The target is a DUF4154 domain-containing protein from Cytophagales.

Target sequence: MKKLVCSFALMILGYGGFCQTQNYQTYTLFMYSFTKFVQWPPEDAQGDFEIAVLGDSPIYNELKSMADKKKAGVRSIKVTKIASMAEYKKSHILYIPSDWSSKFQDVANKVGDESVLLVTDQANGGNKGCVNFVNNKEGRLAFELNQAMMTKHKLRASAALSRLAIIN

Starting binder sequence: GEFEKLIDYLFKILKEIYNAMANVPKKHWYEALDALDDIMELAEEFEPPVKKKKKKKKKKKKLKKKFKKIKRKIKKLLKAIKRA

Modelled complex:
């Protein structure tokens, strides 16, 4: 087992310098992982798994490409774009891009206590959702996890998600 | 313990895979997502046991077999990245 794990490390470390840029492909990988590592209440287990994107973000096209190939368990993934919170309808994930982060409290007020994973990008202070994308000290994409907000929204993060996250 | 160190190492690898996949060309992107599914499945099996119950030796042997399968998929992914 130790020898096999060391072999994985050598293969991955050989490509470490190759992965210095951030792009929406990495954001999409994390978003896809959230569909697996976050547990929604049973009343949200029917129908398509819905990801809403607030505003105009390049992540929308990447999420659509991912949804064409992957499912959330057995559920098709539906990706929608909403121009503003006036178009808000309950979804499983709501992605709030950085240019909306100063309005996070208005977004959170509209969502209320609904079981929606609020995902913010590069937000500061009290404007962070359940998940907030940040760059770590090495300049690589990572995310913060707010477990109190997860609980407020009736969501549970798996141990795997918690191990991947920066905990707030 | 040695089991905890293996878990820590798995998640370190998983973080590096996320970073490596950032630059995967679109042709290979969907193959990379398939490989990620297997790694995420393995990561879920490292859920901490409930305090009241003992861990299972059988799960440890199953994890070794899954590591071998993932090693092959990571090798294929790395080859695809190099050809881009």
């Amino acid at each position: 087992m130790k020898k096999l794990v060391c072999s994985f490390a050598l293969m991955i470390l050989g490509y470490g310098g190759f992965c210095q840029t951030q792009n929406y492909q990495t954001y999409t990988l994390f978003m896809y992982s959230f569909t697996k590592f976050v547990q929604w209440p049973p009343e949200d287990a029917q129908g398509d798994f819905e990801i809403a994107v607030l505003g105009d973000s390049p992540i929308y096209n990447e999420l659509k490409s991912m949804a064409d190939k992957k499912k959330a368990g057995v559920r098709s993934i539906k990706v929608t774009k909403i121009a503003s919170m006036a178009e808000y309808k309950k979804s499983h994930i709501l992605y709030i891009p950085s240019d909306w982060s100063s309005k996070f409290q208005d977004v959170a007020n509209k969502v209320g206590d609904e079981s929606v994973l609020l995902v913010t990008d590069q937000a500061n202070g009290g404007n962070k959702g359940c998940v907030n994308f940040v760059n770590n000290k090495e300049g690589r994409l990572a995310f913060e996890l707010n477990q109190a907000m997860m609980t407020k929204h009736k969501l549970r993060a798996s141990a795997a998600l918690s191990r991947l996250a920066i905990i707030n | 313990g040695e089991f905890e160190k293996l878990i820590d190492y798995l998640f370190k690898i998983l973080k590096e895979i996320y970073n490596a996949m950032a630059n995967v060309p679109k042709k290979h992107w969907y193959e990379a997502l398939d490989a990620l599914d297997d790694i995420m499945e393995l990561a879920e099996e490292f859920e901490p046991p409930v305090k009241k119950k003992k861990k299972k030796k059988k799960k440890k042997k199953k994890l070794k077999k899954k590591f071998k399968k993932i090693k092959r998929k990571i090798k294929k992914l790395l080859k695809a990245i190099k050809r881009a």

Every structure here is computed, and every verdict on binding comes from a prediction of the interface rather than a measurement.

Q: If L6Q, F11Y and I13T were made in the starting binder, would predicted binding suffer?

A: No, it would hold about steady. All three sit in helix 1, where positions 6 and 13 have no lasting contact with the target before or after. Y11 rests against target A160 and R163 as F11 did, though it loses target L164. The ring seems to tolerate an added hydroxyl. The starting design remains the running best.

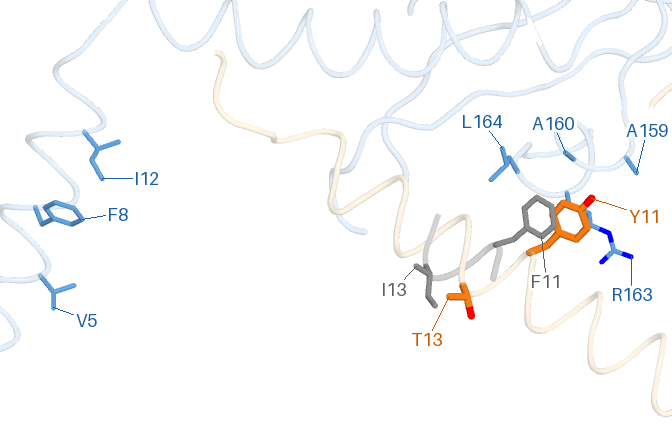
F11Y and I13T are shown near target A160, R163 and L164, with old side chains gray, new ones orange and target residues blue. These views use one predicted model apiece and draw its polar contacts as dashes; some don't hold up in repeat predictions, and the text doesn't count them.

Q: True or false: compared with the running best, E16Q, E47Y and L78R change predicted binding very little.

A: False; it deteriorates. Binder E47, in a loop, lay against target A159 and hydrogen-bonded to its backbone, while E16 and L78 had no stable contacts. The variant cannot be placed reliably, so any cause is a guess: tyrosine may be too bulky at 47, or arginine may unsettle helix 3. The edits are dropped.

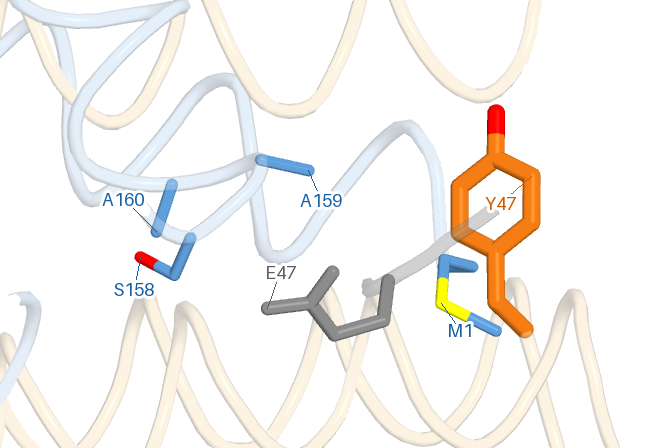
E47Y is shown near target S158, A159 and A160, with the variant laid onto the earlier design's pose.

Q: Is predicted binding preserved, improved or reduced following E16D, A20L and E47Q?

A: Improved, by a large margin. Two idle helix 1 positions now reach the target, D16 meeting target I12 and L20 meeting target Y15. Q47 keeps glutamate's hold on target A159, so that bond appears not to need a charge. The binder shifts, bringing its Y30 onto target M66 and its Y18 closer against target S33, while its F11 and L36 lose some packing. Leucine's added hydrophobic surface may help, but no edit is isolated. All three carry forward.

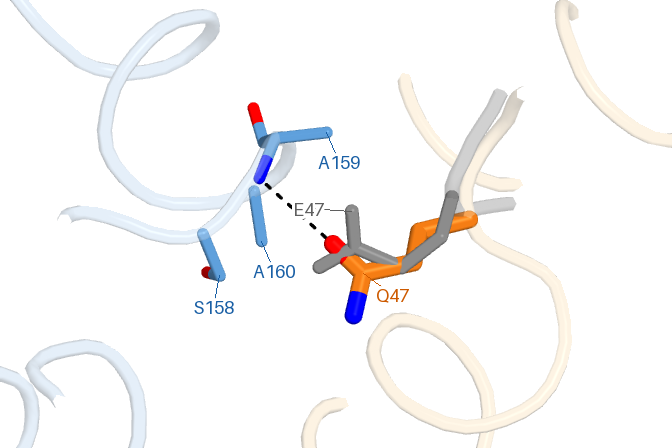
E47Q is shown beside target S158, A159 and A160.

Q: What is the predicted binding outcome of K5R, L20Q and L78M?

A: Greatly impaired binding. Binder position 5 stays clear of the target, and M78 in helix 3 touches target M11 as L78 did. Q20, however, leaves target Y15 for target I12. The binder moves, and its Y30 loses target M66, though new packing appears elsewhere. A polar amide may be a poor substitute for leucine against an aromatic ring. The running best stands.

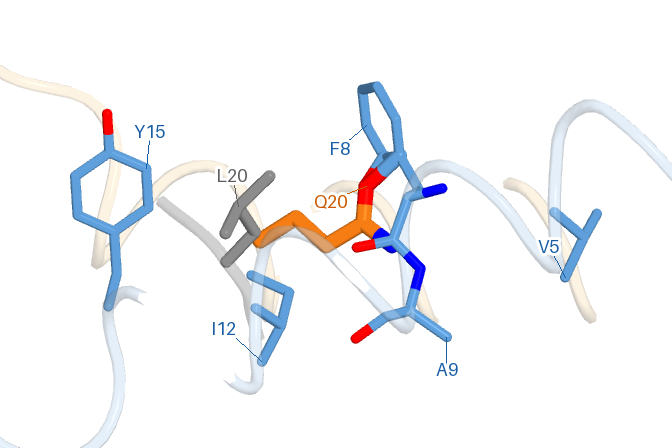
L20Q is shown with target F8, I12 and Y15.

Q: If F11Y and L33A were made, would predicted binding suffer?

A: No, it would actually improve. Y11 keeps the old contacts with target A160 and R163. In helix 2, the smaller A33 stays on target Y32 but gives up target K70. Binder M21 and W29 gain backbone hydrogen bonds with target Q25, and binder A22 gains one with target T26, while binder Y30 leaves target M66. Trimming position 33 may let the helices settle differently, although the edits are not tested separately. Both join the running best.

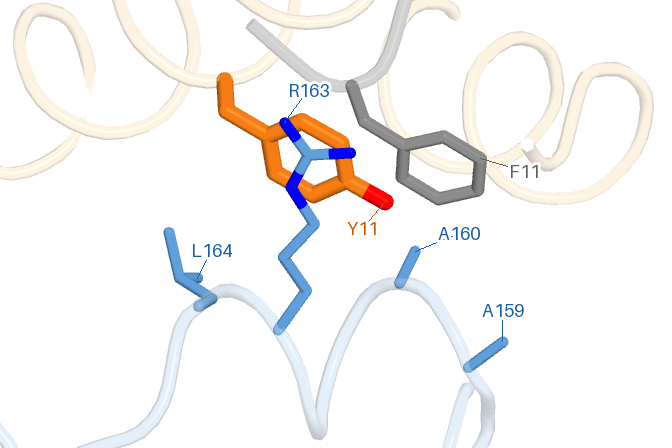
F11Y is shown against target A160, R163 and L164.

Q: True or false: D8H, D34N and P48N leave predicted binding much like that of the running best.

A: False; it deteriorates. D8 in helix 1 formed a salt bridge with target R163, which histidine only grazes. D34 in helix 2 formed another with target K70, which asparagine reduces to a hydrogen bond. In the loop, position 48 loses its faint touch on target R163. The likely cost is removing two acids that face positive charges. None is kept.

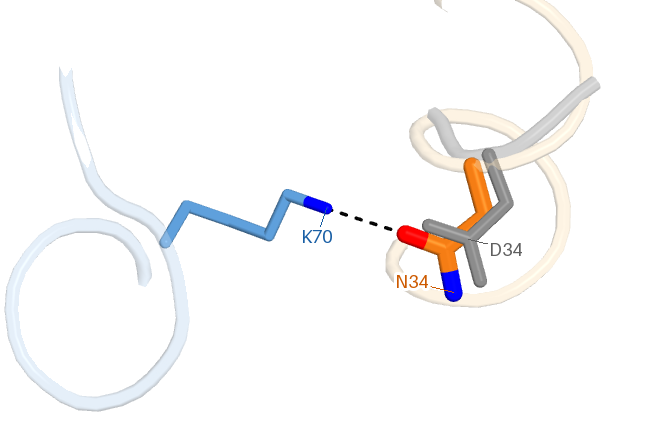
D34N is shown beside target K70.

Q: Do M21I and W29A preserve, improve or reduce predicted binding?

A: They reduce it sharply. W29 in helix 2 spread across target Q25, T28, L29, Y32, M66 and K70, whereas alanine merely brushes target Q25. M21 in helix 1 lay on target L29 and made a backbone hydrogen bond to target Q25; isoleucine hardly reaches either. The binder shifts, and its A22 and Y30 lose hydrogen bonds too. Losing the broad indole ring probably matters most, though both edits thin the same patch. They are discarded.

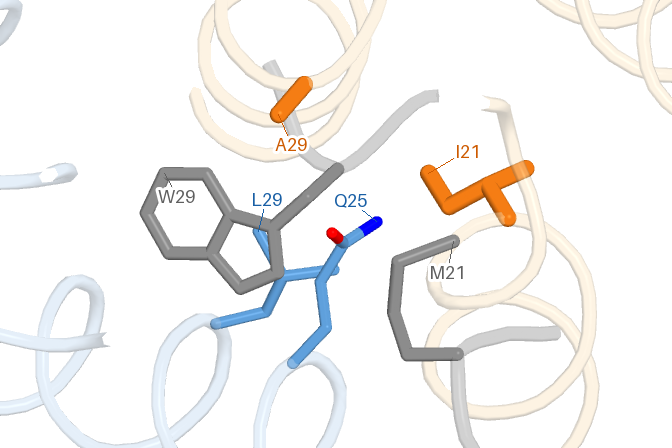
W29A and M21I are shown near target Q25 and L29, with the old binder laid onto the new pose.

Q: How would you characterise predicted binding after L14E and E44Y?

A: Severely impaired, with no trustworthy placement of the binder. L14 in helix 1 sat against target L164, a greasy neighbour ill suited to a charge. E44 in helix 2 lay along target F37 and A160, hydrogen-bonding to target S158 and the backbone of target A160. Tyrosine is unlikely to reproduce that arrangement. Either edit could be responsible, and neither is kept.

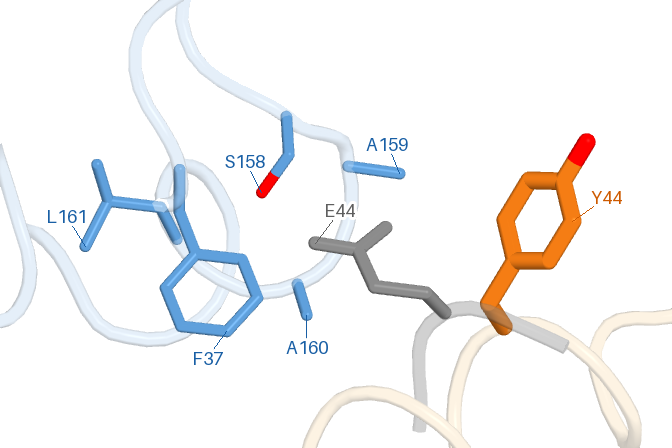
E44Y is shown near target F37, S158 and A160, with the variant laid onto the earlier design's pose.

Q: Would predicted binding suffer if Y11D, W29H and L36W were made?

A: Yes, heavily, and the model finds no convincing pose. Aspartate removes the ring that lay on target A160 and R163. Histidine is smaller and more polar than the tryptophan that spanned target Q25 to K70. Tryptophan at 36 in helix 2 may crowd target L29, where leucine fitted. These explanations are plausible but cannot be separated. The running best is unchanged.

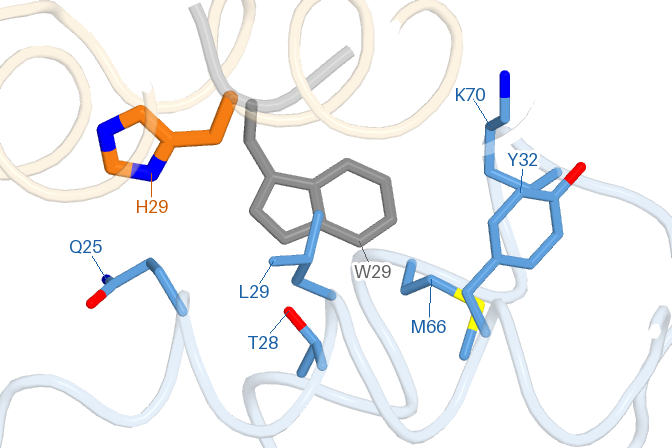
W29H is shown among target Q25, T28, L29, Y32, M66 and K70.

Q: True or false: against the running best, K26N, Y30L and K82E make little difference to predicted binding.

A: False; it improves. In helix 2, position 26 trades a salt bridge with target E62 and a backbone bond to target Q25 for packing on target Q25 and a hydrogen bond to target K69. L30 still lies along target K69 and K70, without tyrosine's bond to the backbone of target S65. Position 82 stays out of contact.

Binder A22 and W29 each lose a contact, but helix 1 gains a foothold: its D16 forms a salt bridge with target R140, its K15 backbone bonds to the same arginine, and its N19 bonds to the backbone of target L141. The benefit may therefore be indirect. All three edits carry forward.

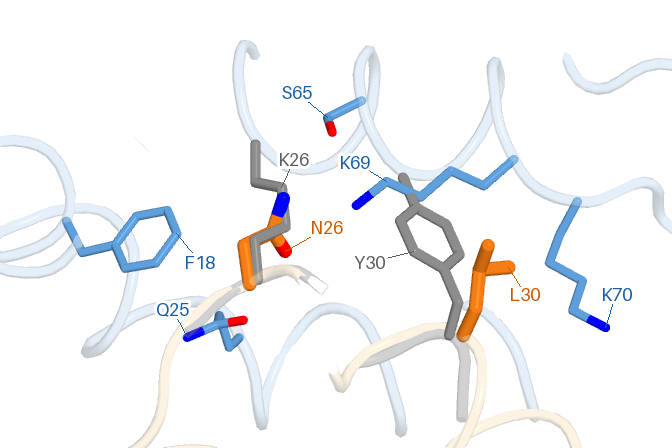
K26N and Y30L are shown near target Q25, S65, K69 and K70, with the old binder laid onto the new pose.

Q: Following Y18F and N19H, is predicted binding preserved, improved or reduced?

A: Reduced, and greatly. Both sit in helix 1. F18 stays on target L29 and F30 but, lacking the hydroxyl, loses the hydrogen bond to target S33; it also leaves target L164. H19 retains asparagine's contacts with target R140 and L141, yet binder K15 and D16 both lose their bonds to target R140. Some packing is gained elsewhere, but apparently too little to replace these polar links. The edits are dropped.

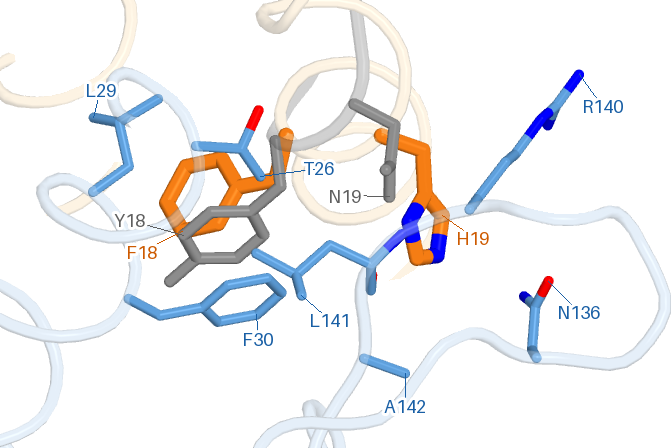
Y18F and N19H are shown with target L29, F30, R140 and L141.

Q: Characterise the predicted binding outcome of N19H, E31D and D37H.

A: Strongly impaired binding. D37 in helix 2 hydrogen-bonded to target Y32 and formed a salt bridge with target K36. Histidine gives up both for wider packing and a bond to target S33. H19 loses the bond to target L141, and the shifted binder loses backbone bonds to target T26 and R140. Position 31, previously idle, gains a salt bridge with target K70, which does not rescue the design. The running best stays.

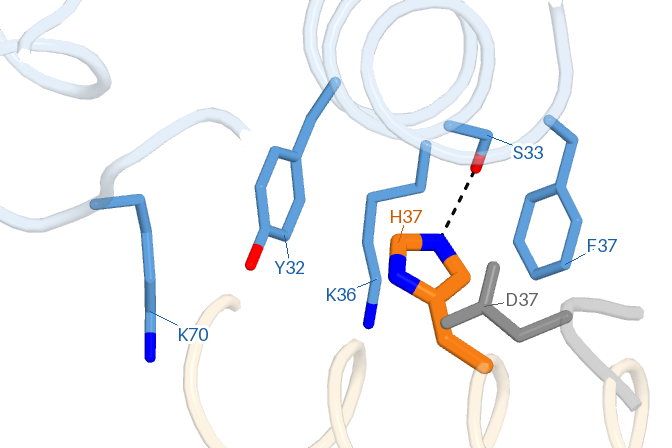
D37H is shown among target Y32, S33, K36 and F37.

Q: If L14I, D37H and E41N were made, would predicted binding suffer?

A: Yes, it would. I14 keeps leucine's contact with target L164, and N41 in helix 2 settles on target F37, which glutamate only skimmed. H37 again forfeits the salt bridge with target K36. The binder shifts, losing hydrogen bonds to target T28, R140 and L141. This second decline with D37H suggests that the acid matters more than extra contact area, though the edit never appears alone. Nothing carries forward.

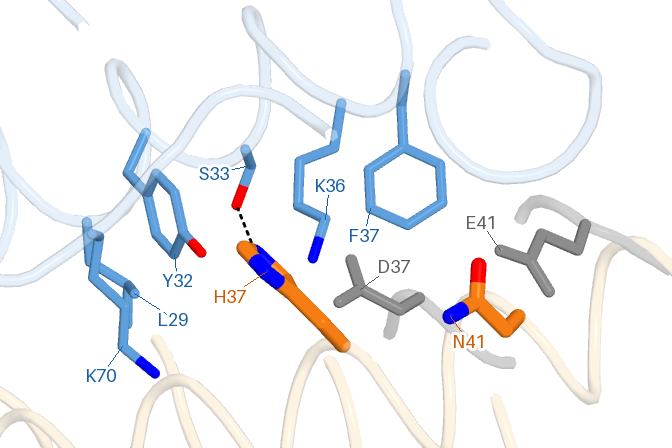
D37H and E41N are shown near target Y32, S33, K36 and F37.

Q: True or false: N19H, W29Q and D37H barely move predicted binding from the running best.

A: False; it deteriorates steeply. Q29 touches only target Q25, abandoning tryptophan's wide footprint and its hydrogen bond to target T28. H37 again lacks the salt bridge. H19 keeps its own contacts, but the displaced binder loses backbone bonds to target T26 and R140. Alanine, histidine and glutamine at 29 all accompany large losses, suggesting a need for a big hydrophobic ring. The edits are set aside.

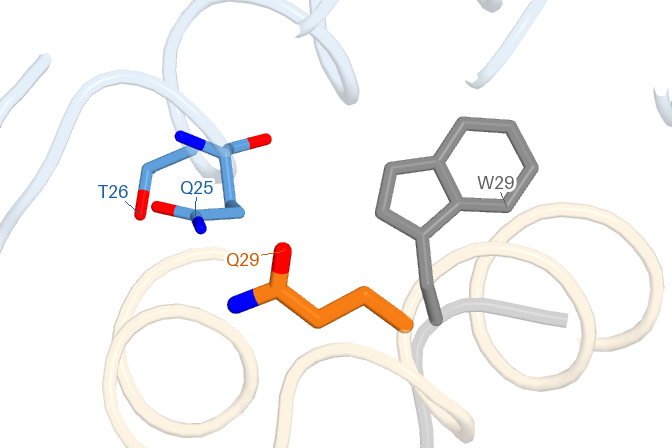
W29Q is shown near target Q25 and T26, with the old binder laid onto the new pose.

Q: Is predicted binding preserved, improved or reduced with A22F and A43V?

A: Greatly reduced, leaving no dependable pose. A22 in helix 1 came close enough for its backbone to hydrogen-bond to target T26, and A43 in helix 2 just grazed target A160. Larger side chains, phenylalanine especially, may block that close approach. Neither edit is kept.

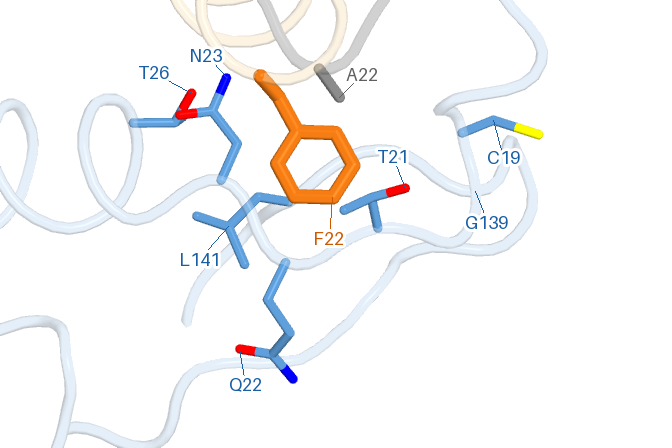
A22F is shown among target Q22, N23, T26 and L141.

Q: Which design is best overall?

A: The one carrying F11Y, E16D, A20L, K26N, Y30L, L33A, E47Q and K82E. It is predicted to bind far better than the start, and its interface is modelled with confidence.

Final binder sequence: GEFEKLIDYLYKILKDIYNLMANVPNKHWLEAADALDDIMELAEEFQPPVKKKKKKKKKKKKLKKKFKKIKRKIKKLLKAIERA

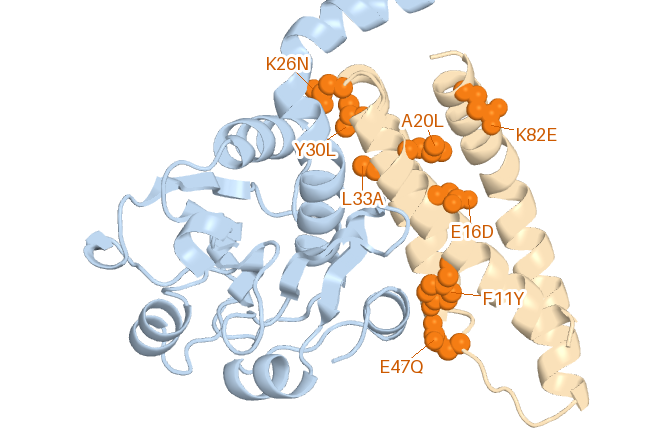
The whole final complex is shown with the target pale blue, the binder pale orange and side chains that differ from the start as orange spheres.

Q: What does this target want from a binder?

A: Every trial combines edits, so single-position lessons are inferences. The predictions favor a hydrophobic core on helices 1 and 2: tryptophan at 29 across target L29, Y32 and M66, tyrosine at 18 reaching target F30 and S33, an aromatic ring at 11, and nonpolar side chains at 14, 21, 36 and 40. Leucine looks preferable to glutamine at 20, although it has no steady contact in the final model.

Around that core, they favor binder acids facing the target's positive charges: D8 to R163, D16 to R140, D34 to K70 and D37 to K36. Binder N19, E44 and N26 supply hydrogen bonds to target L141, S158 and K69 respectively, and small residues suit binder positions 22 and 33. The predictions argue against shrinking W29, removing the Y18 hydroxyl, putting histidine at 19 or 37, neutralising the paired acids, adding charge at 11 or 14, and placing bulky rings at 22, 36, 44 or 47.